A nanobody against a Pseudomonadota proteophosphoglycan

Target, proteophosphoglycan from Pseudomonadota: MGDERNETTAADEKIGDLGARGEGSQDPALPFCGDLDMRIAADGTWFYKGTPIRRERLVKLFSTVLRREDDGQYWLVTPVERGRVVVEDAPFVAIELSVKGSGPEQVLAFRTNLDDWVEAGPQTPLRVDFDLESGEPRPYVLVREGLEARLLRNVYYHLVEAAEPRVIDRQERLGVWSKGRFFPLDRPETGP

Starting nanobody, numbered sequentially rather than by an antibody scheme: QVQLQESGGGLVQAGGSLRLSCAASGNSISGYAVGWYRQAPGKEREFVAGIFRRLGEYADSVKGRFTISRDNAKNTVYLQMNSLKPEDTAVYYCAAYDLVTDAEYWGQGTQVTVSS

Modelled complex:
């Protein structure tokens, strides 16, 4: 159940009232910025030209126009330009878990490092990858189209406390319910 | 290294409009994130609007009424304030932030007074 807040507008609609298109350019190139030299580190820190962006408001602003394209690359997209962003792991980090209810009616909500909450469910699934060499779990929750949050270790441990066994296809799987969907947390038997 | 000077403030009746300017000198601010902040008597300074390149952001209290824009050729950032209310009364400050060096520069402020 989503509150329909502003959909986004990442780009505030009023930005389109920019009479000055002279951002140093009368060039016809659109989109004309290919690489912003912007990077999101695995811990969720944003870097611009190698320097961490320490102003949370700016990071939140940039996150509202972040998109993942079909080729798996990430971009900041505005009506007049787009620029590529390097993402080391996931663009968000889940730093807190709230568990309400139990069983199939349980709701798991994750708070991101940008102070937004997302509920795990059929439209925003939880998934766990496993590192091929170490076997370490790498859990993620989908925040919105193509953009995931990596769960911090303490959040993952909290999540596991809500896990329960369930027999699926004659195999006991360990997983969690959220919003009517069971999400396995253990390794699948045939390959990750 | 960057000096900022706000202008355009004044007295206006509720429902009116004003356009603030933040003119920069000493260096180009085209690569900076530039914001407007305001401080009413007895209150803490609060964010009003900000712009980086072509991307703008607004405090909820001013969304739909205020528009931030920039003219890089004039090294100036503007705040168009429409549908002004008495609670918009404050000293408005411009700030420029260099993401590369983490340096921050502030103007001296311009008074906006909205009367009914």
């Amino acid at each position: 159940m989503g509150d329909e807040r502003n959909e986004t507008t990442a780009a505030d609609e009023k930005i389109g009232d920019l009479g000055a298109r002279g951002e140093g350019s009368q060039d016809p190139a659109l989109p004309f910025c290919g690489d912003l030299d912007m990077r999101i580190a695995a811990d969720g820190t944003w870097f611009y030209k190698g320097t961490p962006i320490r102003r949370e408001r700016l990071v939140k602003l940039f996150s509202t126009v972040l998109r993942r394209e079909d080729d798996g690359q990430y971009w900041l997209v505005t009506p007049v330009e787009r620029g590529r962003v390097v993402v080391e792991d996931a663009p968000f980090v889940a730093i807190e878990l709230s568990v309400k209810g139990s069983g199939p009616e349980q709701v798991l909500a994750f708070r991101t490092n940008l102070d937004d909450w997302v509920e795990a469910g059929p439209q925003t699934p939880l998934r766990v990858d496993f590192d091929l060499e170490s076997g370490e779990p790498r859990p993620y929750v989908l925040v919105r189209e193509g953009l995931e949050a990596r769960l911090l270790r303490n959040v993952y441990y909290h999540l596991v406390e809500a896990a329960e066994p369930r027999v699926i296809d004659r195999q006991e799987r360990l997983g969690v319910w959220s919003k009517g969907r069971f999400f396995p947390l253990d390794r699948p038997e045939t390959g990750p | 290294q960057v000096q900022l000077q706000e202008s355009g403030g004044g007295l206006v009746q509720a429902g009116g409009s004003l356009r603030l300017s933040c003119a920069a000198s000493g260096n180009s601010i085209s690569g900076y994130a530039v914001g407007w902040y305001r401080q009413a008597p007895g209150k803490e300074r609060e964010f009003v609007a900000g712009i980086f390149r072509r991307l703008g952001e607004y405090a909820d209290s001013v969304k739909g009424r205020f528009t931030i824009s920039r003219d890089n050729a004039k090294n100036t950032v503007y705040l168009q304030m429409n549908s002004l209310k008495p609670e918009d009364t404050a000293v408005y400050y411009c700030a420029a932030y260099d993401l590369v060096t983490d340096a921050e520069y502030w103007g001296q402020g311009t008074q906006v007074t909205v009367s009914s």

All structures and binding outcomes described here were predicted computationally, not measured.

Step 1. With histidine in place of Arg53 and leucine in place of Gly56, both in CDR2, the binder's predicted hold on the target was weaker. His53 still touched target Leu36 but lost arginine's salt bridge to target Glu81, a plausible cost of a shorter, mostly neutral side chain. Leu56, like the glycine, only grazed target Leu61. The starting design remained the parent.

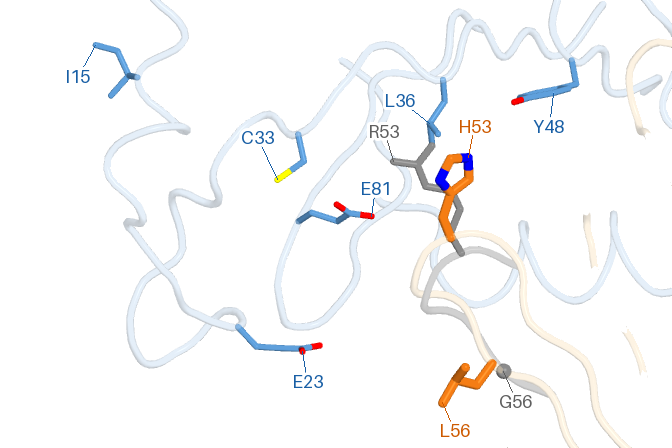
Histidine at 53 and leucine at 56 with target Leu36 and Glu81, with old side chains gray, new ones orange and target residues blue. Here and below, any dashes link polar atoms that lie close in one sampled model; only those that persist from model to model count as bonds in the text.

Step 2. The variant with tyrosine in place of Phe52, tryptophan in place of Arg53 and phenylalanine in place of CDR3's Asp102 was predicted to bind far less avidly than the parent. No reliable complex emerged. In the parent, Phe52 lay against target Tyr48 and Phe62, while Arg53 and Asp102 paired with target Glu81 and Arg54. Losing those charge pairs may have contributed.

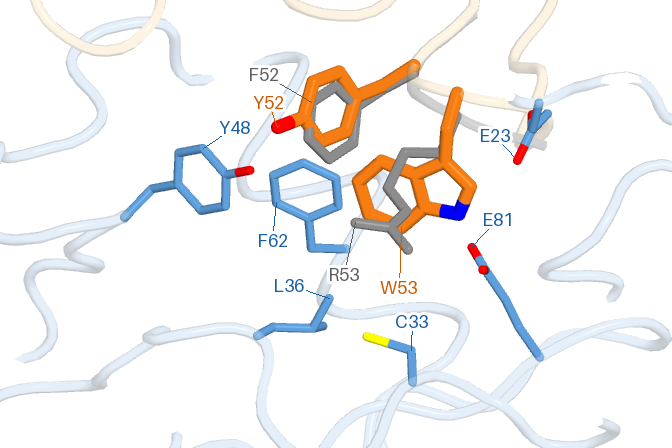
Tryptophan at 53 and tyrosine at 52, overlaid on the parent's pose near target Leu36, Tyr48, Phe62 and Glu81.

Step 3. With tryptophan in place of Gly56 and tyrosine in place of CDR3's Glu104, the binder was expected to bind much less tightly. The model could not place it with confidence. Tyrosine could not keep Glu104's salt bridge to target Arg55, and tryptophan may have been too bulky at 56, but the effects were inseparable.

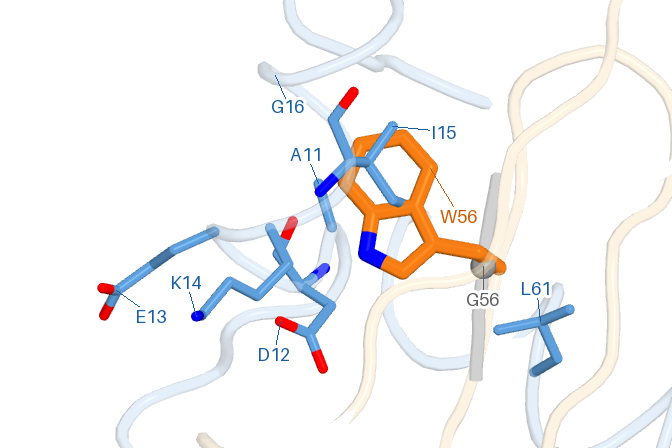
Tryptophan at 56, overlaid on the parent's pose near target Lys14, Ile15 and Leu61.

Step 4. Valine in place of Arg54 and lysine in place of Glu57 were modeled next, and appeared to impair binding severely. Val54 kept the contact with target Val80 and added Glu81. Lys57, however, left the target's helical Arg57 and Leu61 for its Ala11, Lys14 and Ile15, and framework Phe47 also lost target Arg57. Repulsion between the lysine and that arginine was a likely cause.

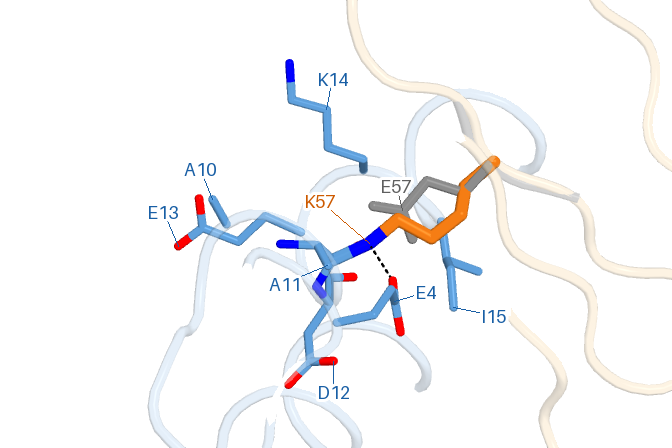
Lysine at 57 with target Ala11, Lys14 and Ile15.

Step 5. With alanine in place of Leu55, the binder's predicted hold was far weaker. The leucine had rested against Leu61, Phe62 and Val65 on the target's helix, whereas alanine reached only Val65. This hydrophobic patch apparently needed a substantial side chain to cover it.

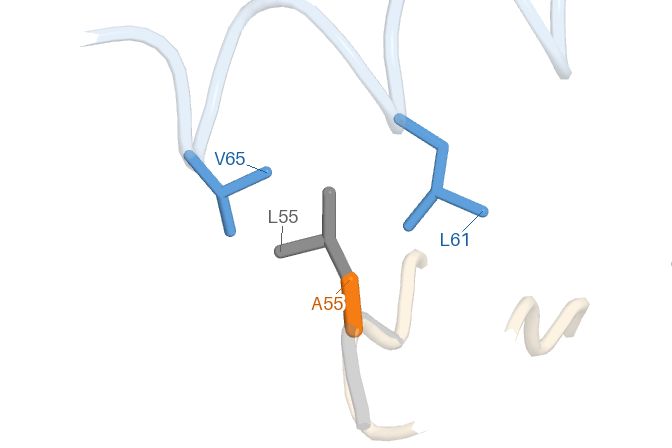
Alanine at 55 with target Leu61 and Val65.

Step 6. The variant with aspartate in place of Glu57 was predicted to bind more avidly than the parent. Asp57 retained the contacts with target Arg57 and Leu61 and formed a salt bridge to that arginine, suggesting that the shorter side chain positioned its charge better. As the binder resettled, its Tyr58 backbone hydrogen-bonded to the same arginine and its Leu55 reached target Thr78. This became the parent.

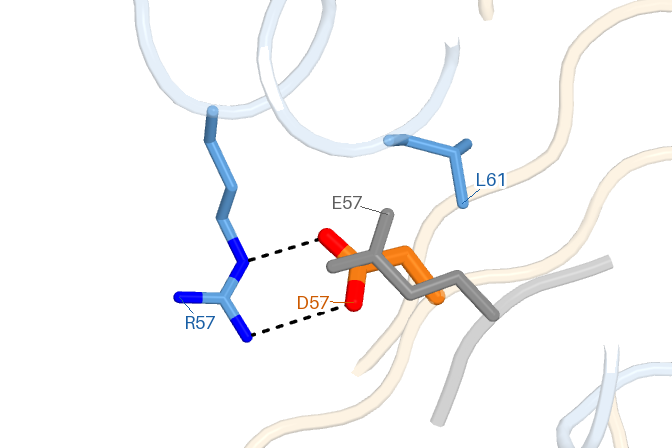
Aspartate at 57 with target Arg57 and Leu61.

Step 7. With methionine in place of Leu99 in CDR3, the binder was expected to bind about as tightly as the parent. Both residues touched target Tyr48, Ile53, Leu58 and Phe62, so either hydrophobic side chain seemed to suit this patch. The mutation was not kept.

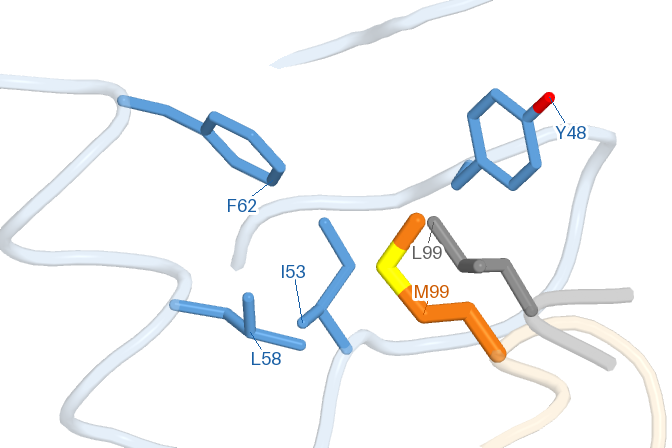
Methionine at 99 with target Tyr48, Ile53, Leu58 and Phe62.

Step 8. Modeling asparagine in place of Asp57, phenylalanine in place of Tyr58 and glutamate in place of Leu99 indicated greatly impaired binding. No dependable pose was found. The mutations removed the charge that paired with target Arg57 and put a carboxylate where Leu99 had met hydrophobic residues; either could have been costly.

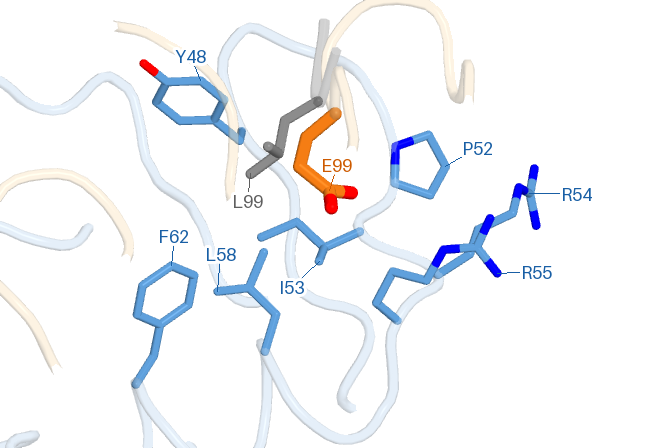
Glutamate at 99 near target Tyr48, Ile53, Leu58 and Phe62.

Step 9. With lysine in place of Arg54, the binder's predicted hold was essentially unchanged. Lysine lay against target Val80 as arginine had, suggesting that this contact did not need the guanidinium group. The parent was retained.

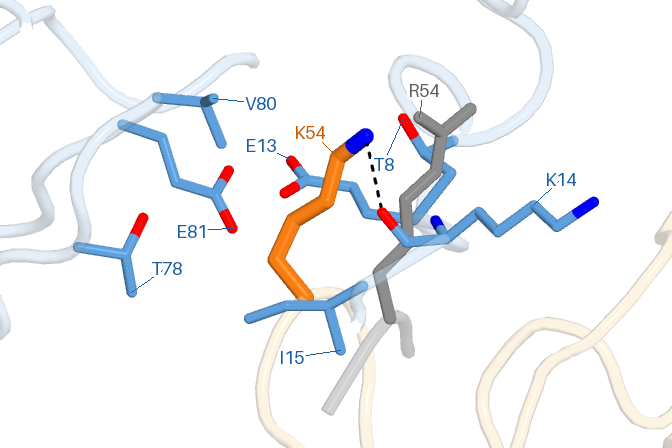
Lysine at 54 with target Val80 and Glu81.

Step 10. The variant with valine in place of CDR1's Ala33 and tryptophan in place of Phe52 was predicted to bind more avidly than the parent. Val33 stayed against target Leu58. Where Phe52 had touched target Phe62, the larger indole also reached Leu36, Met38 and Leu76. That wider hydrophobic coverage may have outweighed binder Leu99's withdrawal from target Leu58 and Phe62, though neither mutation was tested alone. Both were carried forward.

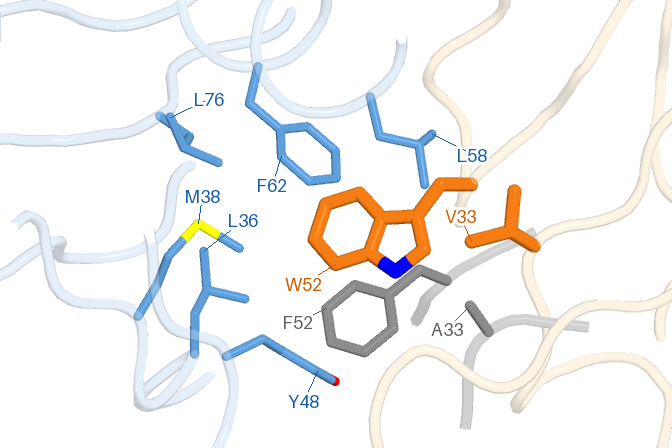
Tryptophan at 52 and valine at 33 with target Leu36, Met38, Leu58, Phe62 and Leu76.

Step 11. With leucine in place of Val33, serine in place of Gly56 and phenylalanine in place of Tyr58, the binder was expected to bind less tightly. Leu33 added target Arg55 to its Leu58 contact, Ser56 remained peripheral, and Phe58 kept the backbone hydrogen bond. But the binder moved, its Trp52 trading target Leu36 and Met38 for Tyr48 and its Arg54 leaving target Val80. The larger residue at 33 may have displaced it.

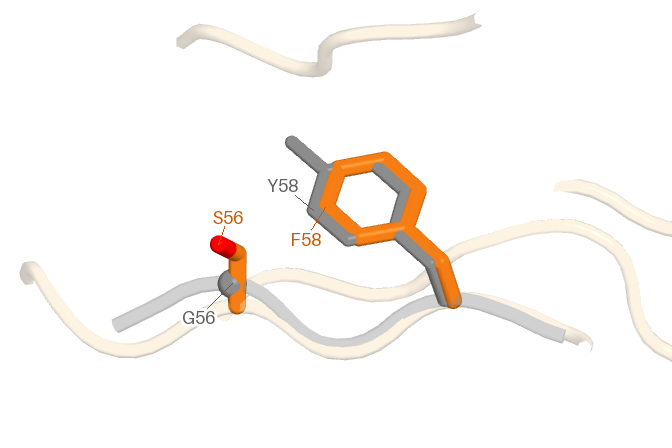
Phenylalanine at 58 and serine at 56, with no target residue close enough to draw.

Step 12. Serine in place of Tyr97 in CDR3 appeared, when modeled, to impair binding severely. The tyrosine had lain against target Arg55 and Leu58; serine hydrogen-bonded to Arg55 but no longer reached Leu58. Binder Asp102 also gained a salt bridge to Arg55, yet these polar gains apparently could not replace the ring's packing.

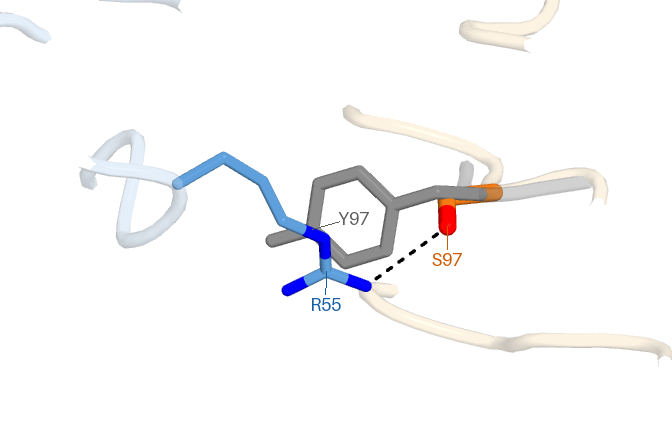
Serine at 97 with target Arg55.

Step 13. With serine in place of Arg53, asparagine in place of Arg54 and threonine in place of Leu55, the binder's predicted hold was far weaker. Its position on the target became uncertain. These smaller polar residues probably gave up both the salt bridge to target Glu81 and much of the hydrophobic cover on the helix.

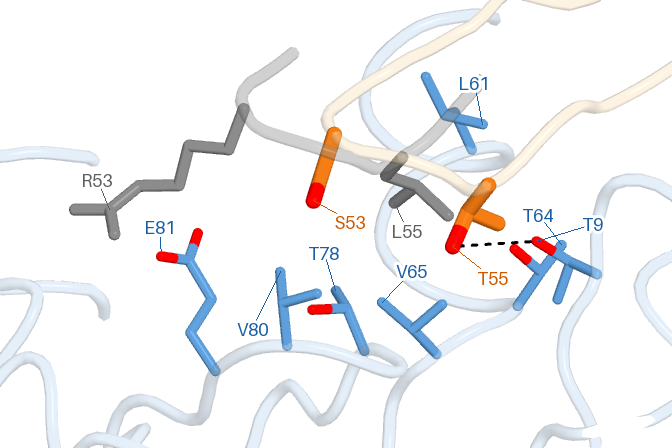
Threonine at 55 and serine at 53 near target Leu61, Val65 and Glu81.

Step 14. The variant with aspartate in place of Gly31 in CDR1 was predicted to bind about as well as the parent. Glycine had made no lasting contact, whereas Asp31 formed a hydrogen bond to target Tyr48 and a salt bridge to Lys49. The cost of stripping water from these groups may have offset the gain. The mutation was not kept.

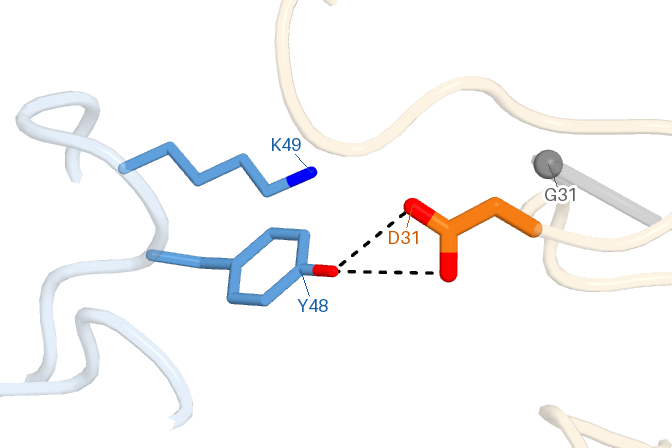
Aspartate at 31 with target Tyr48 and Lys49.

Step 15. With phenylalanine in place of Leu55, tryptophan in place of Asp57 and phenylalanine in place of Tyr97, the binder was expected to bind about as tightly as the parent. Phe55 moved off the helix to target Leu36, Leu76, Thr78 and Glu81. Trp57 took over target Leu61, Phe62 and Val65 and hydrogen-bonded to Thr64, perhaps compensating for the lost salt bridge. Phe97 kept tyrosine's contacts, suggesting the hydroxyl was dispensable. The parent stood.

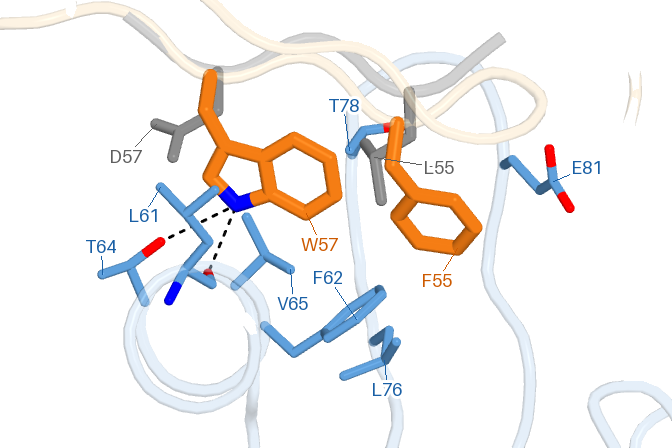
Phenylalanine at 55 and tryptophan at 57 with target Leu61, Phe62, Thr64, Val65, Leu76 and Thr78.

Step 16. Proline in place of Gly56, methionine in place of Leu99 and aspartate in place of Glu104 were modeled together, and appeared to enhance binding. Met99 kept target Tyr48 and Ile53 and recovered Leu58 and Phe62. Asp104 preserved the salt bridge to target Arg55, while Pro56 only brushed target Leu61 but may have stiffened CDR2. Methionine alone had been neutral in an earlier parent, so no single mutation could be credited. All were kept.

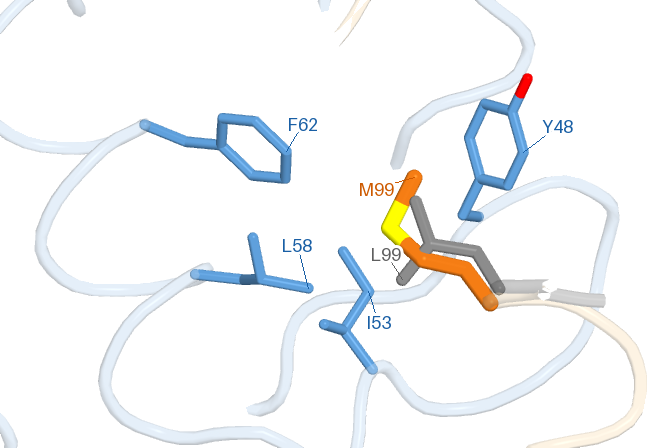
Methionine at 99 with target Tyr48, Ile53, Leu58 and Phe62.

This last variant was the best overall, predicted to bind far better than the starting design. It carried Val33, Trp52, Pro56, Asp57, Met99 and Asp104.

Final nanobody: QVQLQESGGGLVQAGGSLRLSCAASGNSISGYVVGWYRQAPGKEREFVAGIWRRLPDYADSVKGRFTISRDNAKNTVYLQMNSLKPEDTAVYYCAAYDMVTDADYWGQGTQVTVSS

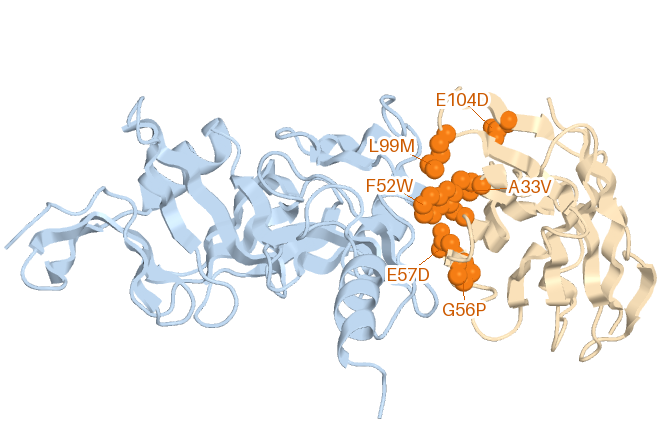
The final complex, with the target pale blue, the binder pale orange and side chains that differ from the start as orange spheres.

The predictions favored hydrophobic cover over the target's Leu58, Leu61, Phe62 and Val65 and the neighboring Leu36, Met38, Tyr48 and Ile53. On the binder, that meant leucine at 55, an aromatic ring at 97, leucine or methionine at 99, and tryptophan at 52 together with valine at 33. Around this core they favored complementary charges: Asp57 facing target Arg57, an acid at 104 facing target Arg55, and Arg53 facing target Glu81. Tryptophan was tolerated at 57 in a combination where it covered the helix.

The clearest predicted losses came from shrinking the binder's side chain at 55 or 97. Lysine at 57, glutamate at 99, replacements for Arg53, and leucine, serine or tryptophan at 56 also appeared only in disfavored variants, though always alongside other mutations. Extra polar contacts did not by themselves ensure better predicted binding.